Q: What are the target and the starting binder?

A: The target is a DUF4397 domain-containing protein from Arcticibacter, possibly just one domain of it: MKISNISLSKLFLFAAAGLTLSLSSCSKDDDFEAGGSVNIKVVNAAESSPAQDVFINDTKINSSAVAYSQSTGYFTTPNSGNDRRVEFRTTGTTNVFESEDTDLRQNGNYTFFLTGTGSSADIQVAEDNLSAPSSGKAKVRFLHVSGAVAEDIDIYNGTVKIVGDLERGDEVTGFQEVNAGVTGFGILPLGNTNITAVTNISFAALEAGKIYTILIYGSTTASANVIAHN

The starting design is a helical minibinder of 83 residues: MEEIYEKLLEVFEQGKEKGLSDEEIARLQVILVSRKFGLDLEELIEAIKEIKETGEFSEEESEVVDLTLKLAEKDYAAQLAAQ

A model of the two together, with the target as the first chain:
Amino acid sequence: MKISNISLSKLFLFAAAGLTLSLSSCSKDDDFEAGGSVNIKVVNAAESSPAQDVFINDTKINSSAVAYSQSTGYFTTPNSGNDRRVEFRTTGTTNVFESEDTDLRQNGNYTFFLTGTGSSADIQVAEDNLSAPSSGKAKVRFLHVSGAVAEDIDIYNGTVKIVGDLERGDEVTGFQEVNAGVTGFGILPLGNTNITAVTNISFAALEAGKIYTILIYGSTTASANVIAHN
Amino acid sequence: MEEIYEKLLEVFEQGKEKGLSDEEIARLQVILVSRKFGLDLEELIEAIKEIKETGEFSEEESEVVDLTLKLAEKDYAAQLAAQ
């Protein structure tokens, strides 16, 4: 092993420990201290997957199994740090269904998504900005996993395109504000101008001050799961 | 301009065939016409106003196009207020 942080030449090693400590203590990377609190929400967006348990560094974080199209509240776990091993395991087994390494900021809020199917399953880790929306607004972001609509879609709020070129299975979008009271979005395949290609998803009116992930799912009919973060 | 008029009528006819409400047809006229011709809301509003002055809309077509214009103007005003 080289002790490369201790870098074995005299010009690299010896004062480096003290200087390295000083430089490290001056950065926001200290937010990744191991064993601090972190808040985790889980979403199973993997069609045809078995129900999942979720582990960080071999510690189970969920209370109930998470079936396809289900989400959890936030679990608080003492598992912040760099290179944390996230595993989705088939409930009731030790079989790792999918795994991913991620950095988890102390006191951060995260959503772990399981997406894809079979050998194409994937984990996405999103850090959640839960700051309140503007007065009279909600915040929304989108995850597209529906086989019932085109692979690449645009999303409309009323007449306004709010998401462009969202690919099925791609990473969840960032949060954006919409007016409270919205009850649906229009979906149109990328580049399509035909009325017959329009799909609408509907849901209960979005509430002011709320923050949502809109999961667009379903293999026969595109549906929305409106997942509240607060 | 004539292509925009034809697309407005196309969306109207297809929307009526699908049994859509006038309000939904108006919404789709805003979306699909703007998308087809790369128009922003201001450009769409100006195009519709010009076509209404010179176009030959039936009474039913004109009622829907009036809703389309109203909807586009509302959204444009909201867009400006958010800047």
């Amino acid at each position: 092993m080289k002790i490369s942080n201790i870098s074995l030449s005299k010009l690299f090693l010896f004062a480096a420990a003290g200087l390295t400590l000083s430089l490290s203590s001056c950065s926001k990377d200290d937010d990744f201290e191991a064993g601090g609190s972190v808040n985790i929400k889980v979403v199973n967006a993997a069609e045809s997957s078995p129900a999942q348990d979720v582990f960080i560094n071999d510690t189970k974080i969920n209370s109930s199994a998470v079936a396809y199209s289900q989400s959890t509240g936030y679990f608080t776990t003492p598992n912040s740090g760099n290179d944390r091993r996230v595993e989705f395991r088939t409930t009731g087994t030790t079989n790792v269904f999918e795994s991913e390494d991620t950095d988890l900021r102390q006191n951060g809020n995260y959503t772990f998504f399981l997406t894809g199917t079979g050998s194409s399953a994937d984990i996405q880790v999103a850090e959640d900005n839960l700051s309140a929306p503007s007065s009279g607004k909600a915040k929304v972001r989108f995850l597209h996993v529906s086989g019932a609509v085109a692979e690449d879609i645009d999303i409309y709020n009323g007449t306004v395109k709010i998401v462009g070129d969202l690919e099925r299975g791609d990473e969840v979008t960032g949060f954006q504000e919409v007016n409270a009271g919205v009850t649906g979005f229009g979906i149109l395949p990328l580049g399509n101008t035909n009325i017959t290609a329009v799909t609408n998803i509907s849901f209960a009116a979005l509430e002011a001050g709320k923050i949502y992930t809109i999961l667009i799912y379903g293999s026969t009919t595109a549906s929305a799961n409106v997942i509240a973060h607060n | 301009m004539e292509e925009i008029y034809e697309k407005l009528l196309e969306v109207f006819e297809q929307g009526k065939e699908k049994g859509l409400s006038d309000e939904e047809i108006a919404r789709l006229q805003v979306i699909l016409v703007s998308r087809k011709f790369g128009l922003d809301l201001e450009e769409l509003i100006e195009a519709i106003k010009e076509i209404k002055e010179t176009g030959e809309f039936s009474e039913e077509e004109s009622e829907v196009v009036d809703l389309t214009l109203k909807l586009a103007e509302k959204d444009y005003a909201a867009q400006l207020a958010a800047q």

Q: Where do they meet?

A: The target offers strand residues D154, Y156 and L188, a loop carrying G158 and T159, and a stretch from P189 to the helical I195. The binder's helix 2 covers most of this site, flanked by helices 1 and 4. Residues numbered above 150 are always the target's, and the rest are the binder's. Every structure and binding outcome here is computed, not measured.

Q: What does I31L do to the starting design?

A: Predicted affinity falls sharply. The binder's I31, in helix 2, rests against the target's Y156 and T159, whereas the leucine mutant has no reliable binding pose. The two side chains are equally large and hydrophobic, so the fit may depend on isoleucine branching close to the backbone.

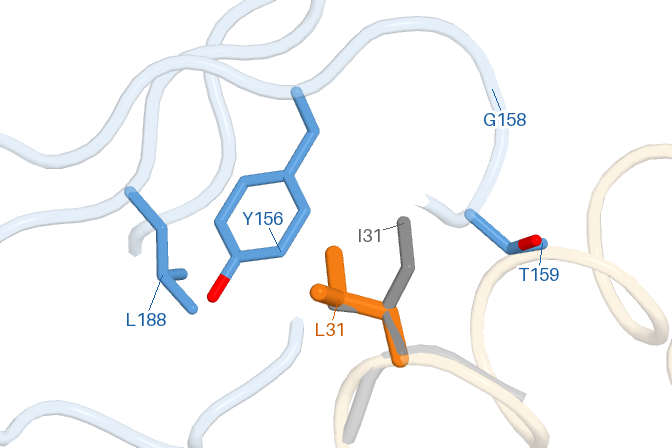
I31L beside target Y156, G158, T159 and L188, with the old side chain gray, the new one orange and target residues blue. Only one of the repeated predictions is pictured each time, with dashes for its possible hydrogen bonds; the text follows the consensus of the predictions, so the two can differ.

Q: How does K18W+E24N+K36Q compare with the start?

A: Computed binding goes far down. In helix 1, K18 only grazes the target's I195, while W18 lies against T196. In helix 2, N24 gives up a faint contact with N200, and Q36 adds a hydrogen bond to T193 while keeping the lysine's packing there. Elsewhere, D75 gains contact with V160, but R27 loses its hydrogen bond to G158 and L32 leaves L188. Those losses may outweigh the gains, though no single substitution can be blamed.

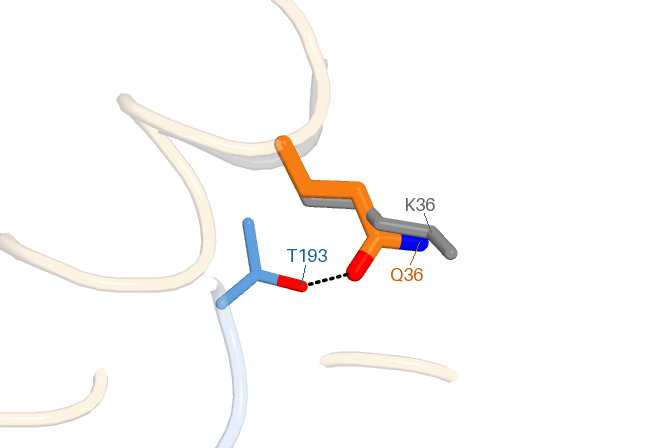
K36Q beside target T193.

Q: And E24A alone?

A: It is computed to be strongly unfavorable. E24 merely brushes the target's N200, and alanine makes no lasting contact. So small a change does not explain the drop, although both mutants that remove this glutamate fare badly.

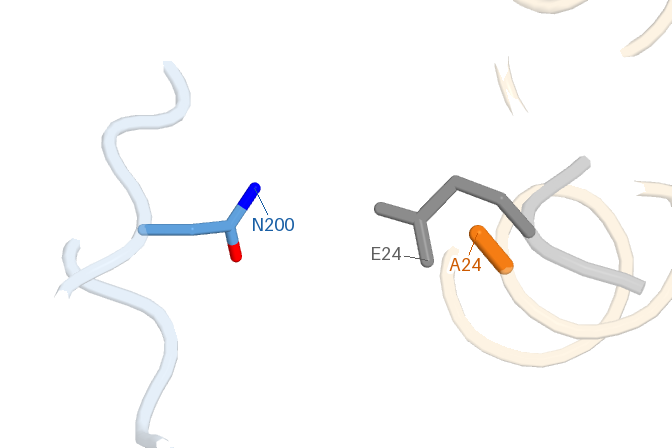
E24A beside target N200.

Q: What about L32M?

A: Predicted affinity rises, and this mutant becomes the running best. In helix 2, M32 keeps leucine's contacts with the target's L188, T193 and I195 and also reaches N194. The binder's V11 now meets I195, while L28 loses touch with V198. Methionine's longer, unbranched side chain probably follows this partly hydrophobic surface more closely.

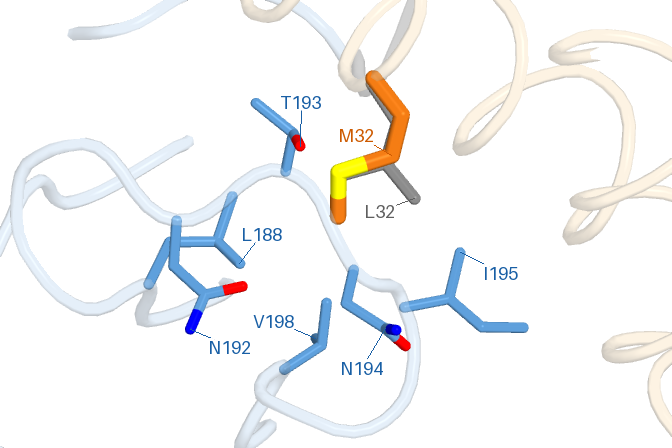
L32M among target L188, N192, T193, N194, I195 and V198.

Q: What happens when R27K is added?

A: Computed binding goes up, so the running best now carries L32M+R27K. R27, in helix 2, hydrogen-bonds to the target's G158 backbone and lies against G158 and T159. Lysine keeps only the T159 contact, but at the other end of the site K7 gains a second hydrogen bond to T193. The slimmer side chain may let the binder settle better while preserving the positive charge.

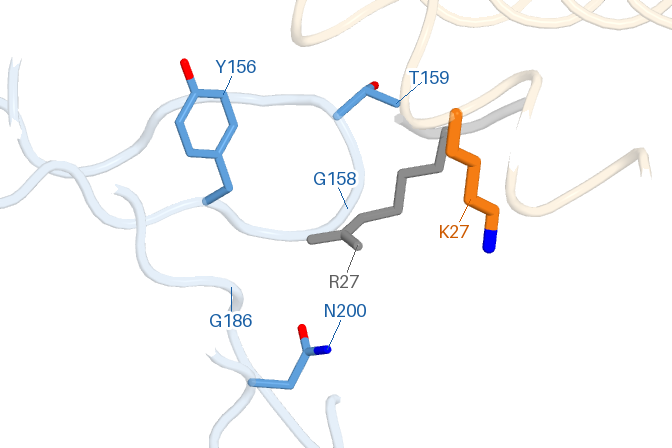
R27K near target Y156, G158, T159, G186 and N200.

Q: How does E10R+L28P+L71M fare against that running best?

A: It is expected to reduce affinity greatly, and no convincing complex emerges. Beforehand, E10 in helix 1 skims the target's N194, L28 sits on I195, and L71 in helix 4 touches T159. Proline cannot donate a backbone hydrogen bond and could distort helix 2, but its effect is not separated from the others.

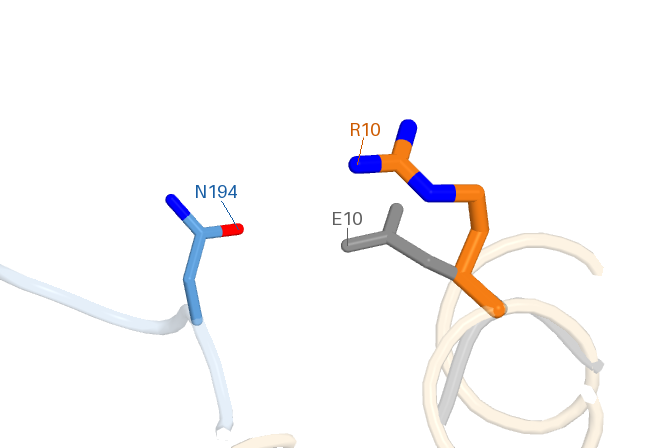
E10R beside target N194, overlaid on the earlier design's pose.

Q: What does K7N+G15P+L28T give?

A: Predicted affinity falls steeply, and the binder's placement becomes uncertain. K7 normally bonds to the target's T193, G15 lies just within reach of I195, and L28 covers I195. A shorter residue at 7, a proline inside helix 1 and a more polar residue at 28 could each contribute.

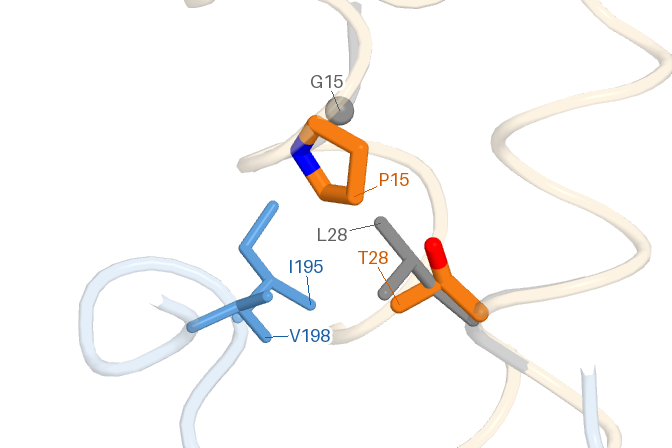
L28T and G15P near target I195 and V198, overlaid on the earlier design's pose.

Q: And K36H?

A: Computed binding drops a long way, with no dependable pose. K36, in helix 2, leans on the target's T193. Histidine's shorter, stiffer and mostly uncharged side chain may be a poor stand-in for lysine's flexible one.

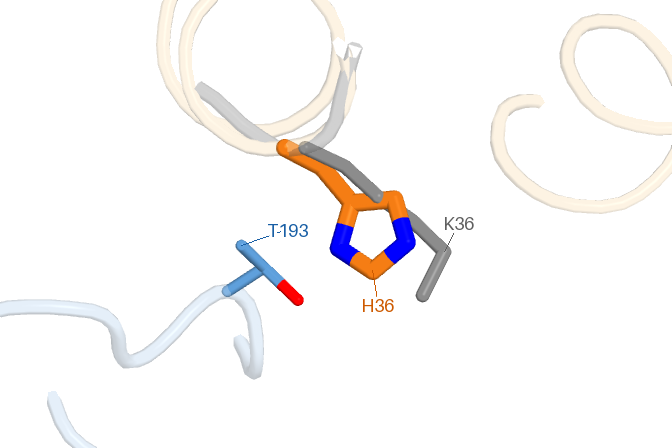
K36H beside target T193, overlaid on the earlier design's pose.

Q: What is the effect of K7M?

A: It is computed to be highly unfavorable. K7 touches the target's T193 and hydrogen-bonds to both its backbone and its side chain, while the mutant cannot be placed with confidence. Methionine has a similar length but no amino group, which suggests that the charged, hydrogen-donating tip matters.

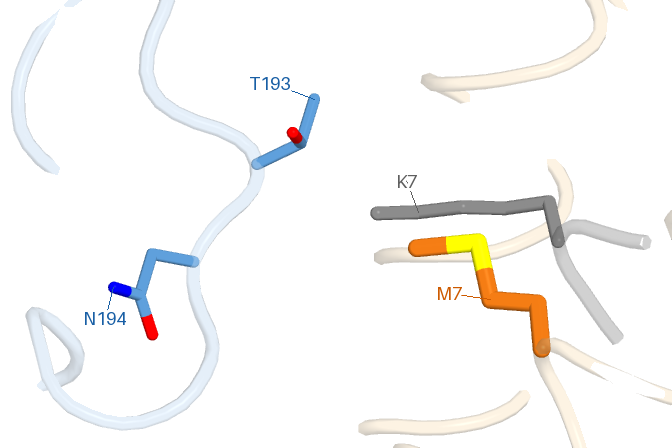
K7M beside target T193 and N194.

Q: How about K7E+K27R+I31A?

A: Predicted affinity falls heavily, leaving no trustworthy pose. Glutamate reverses the charge that faces the target's T193, arginine undoes the earlier substitution beside T159, and alanine removes most of the side chain covering Y156 and T159. All three are plausible causes.

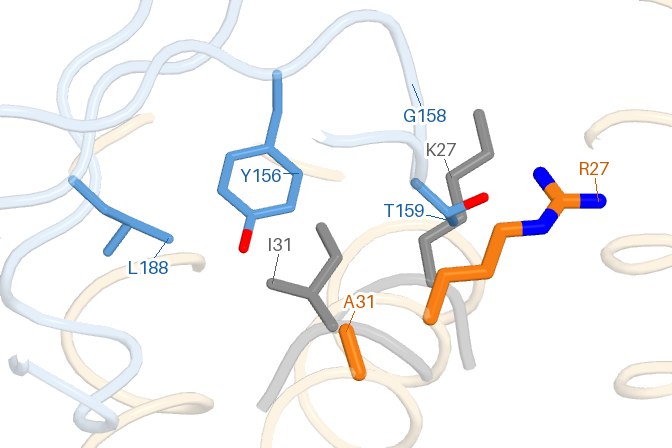
I31A and K27R near target Y156, G158, T159 and L188, overlaid on the earlier design's pose.

Q: What comes of Q14L+I31Y+R35N?

A: Computed binding goes down markedly, and the complex is unresolved. The binder's R35, in helix 2, forms a salt bridge with the target's D154, hydrogen-bonds to Y156 and the backbones of P189 and N192, and lies against Y156 and L188. Asparagine is probably too short for that network and has no charge to offer. However, tyrosine could also crowd position 31, and Q14L alters a contact with I195, so the cause remains open.

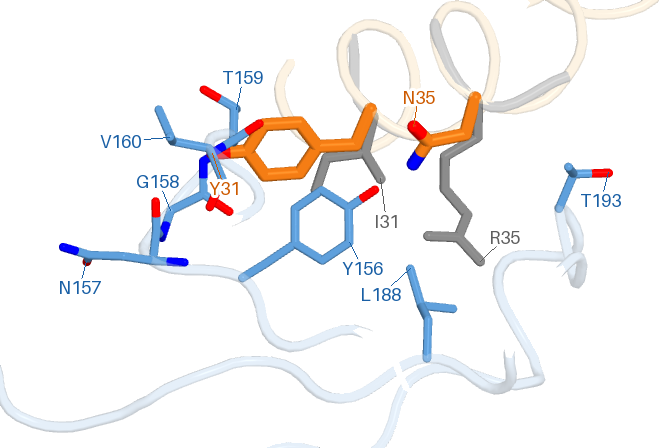
R35N and I31Y near target Y156, T159, L188 and T193, overlaid on the earlier design's pose.

Q: What does G55K do?

A: Predicted affinity is essentially unchanged, and the substitution is not kept. Position 55 lies in a binder loop, where neither glycine nor lysine stays in contact with the target. K7 loses its second hydrogen bond to T193 at no evident cost, so that bond may matter little.

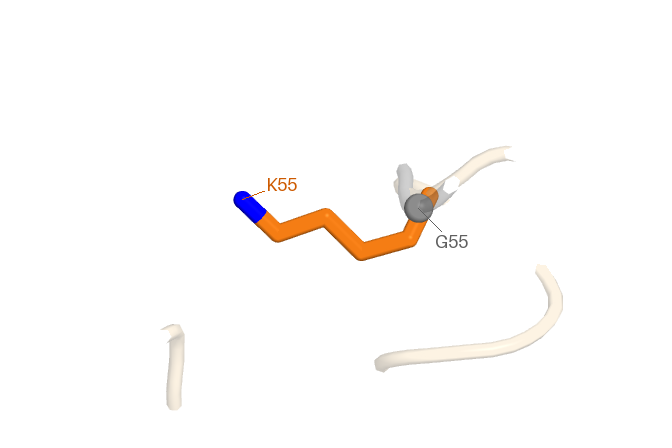
G55K, with no target residue close enough to draw.

Q: And V11I+L28M+M32R?

A: This mutant is expected to reduce affinity severely and has no well-defined pose. All three original residues touch the target's I195, and M32 also spans L188, T193 and N194. Burying arginine's charge there could be costly, though the two hydrophobic swaps may also upset the fit.

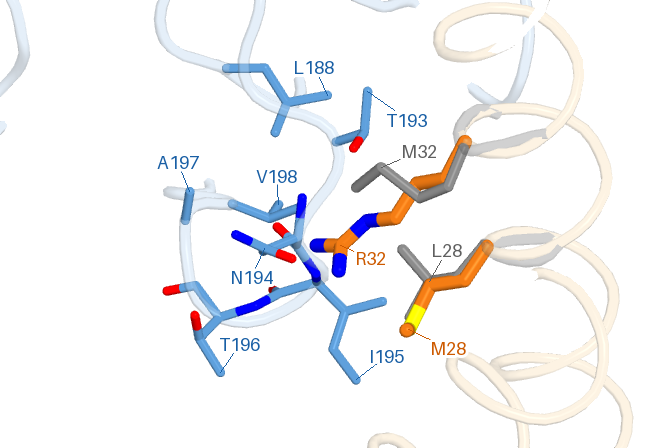
M32R and L28M near target L188, T193, N194, I195 and V198, overlaid on the earlier design's pose.

Q: How does K7D+L20V+L28P turn out?

A: It is computed to be very unfavorable, with no credible binding arrangement. Aspartate replaces the lysine that bonds to the target's T193, valine shortens a loop residue at the fringe of I195, and proline replaces the leucine resting on I195. The result fits the other changes at 7 and 28, without showing which matters more.

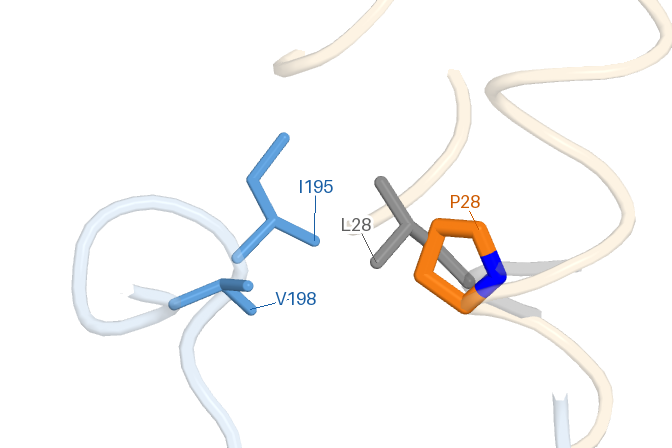
L28P near target I195 and V198, overlaid on the earlier design's pose.

Q: What about K27L?

A: Predicted affinity falls a great deal, and the pose becomes unreliable. K27 lies against the target's T159, but a hydrophobic side chain alone apparently cannot fill its role. Both lysine and arginine support a complex, so length or positive charge probably matters beside this loop.

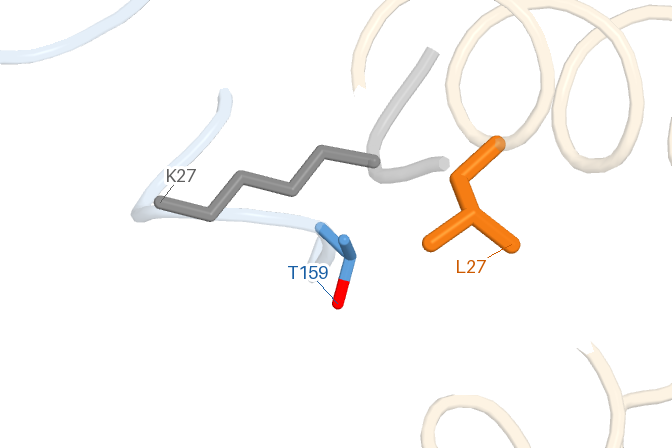
K27L beside target T159, overlaid on the earlier design's pose.

Q: What happens with S34R+G38D+G55K?

A: Computed binding goes up, making this the running best. Position 34 in helix 2 and loop positions 38 and 55 have no persistent target contact before or after, and K7 loses its second bond to T193, so the contacts do not explain the gain. Replacing flexible glycines or adding charges might steady the binder. G55K alone is neutral, which points toward the other two or the combination.

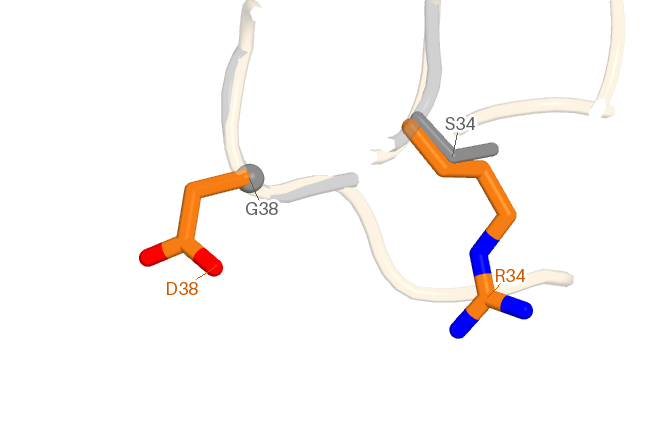
S34R and G38D, with no target residue close enough to draw.

Q: Which design is best overall?

A: It carries R27K+L32M+S34R+G38D+G55K, with a confidently modelled interface and predicted affinity far above that of the start.

Its sequence is: MEEIYEKLLEVFEQGKEKGLSDEEIAKLQVIMVRRKFDLDLEELIEAIKEIKETKEFSEEESEVVDLTLKLAEKDYAAQLAAQ

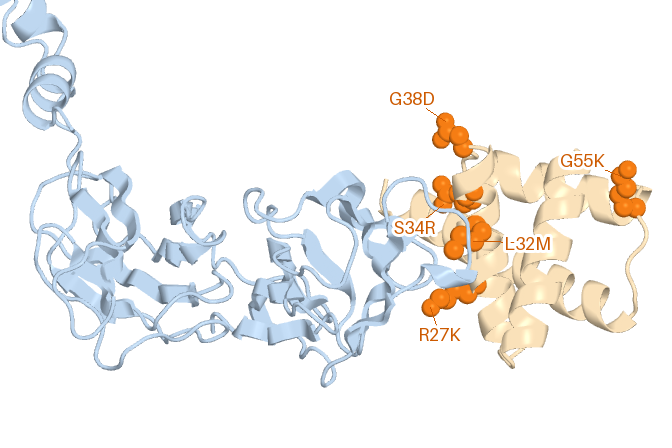
The final complex, with the target pale blue, the binder pale orange and side chains that differ from the start as orange spheres.

Q: What does this target want from a binder?

A: The predictions favor an interface built on helix 2. R35 supplies a long, positive side chain for the target's D154, Y156 and nearby backbone. Isoleucine at 31 fits Y156 and T159, and flexible methionine at 32 spans L188 and T193 through I195. L28 covers I195, joined by V11, Q14 and K18 from helix 1. Lysines suit positions 7 and 36 beside T193, and position 27 beside G158 and T159. V30 also rests on T159, and D75 hydrogen-bonds to it.

The predictions disfavor leucine at 27 or 31, methionine at 7, histidine at 36 and alanine at 24. Helix prolines, acidic residues at 7, arginine at 32 and shortening R35 also look worth avoiding, though that evidence comes only from combined substitutions.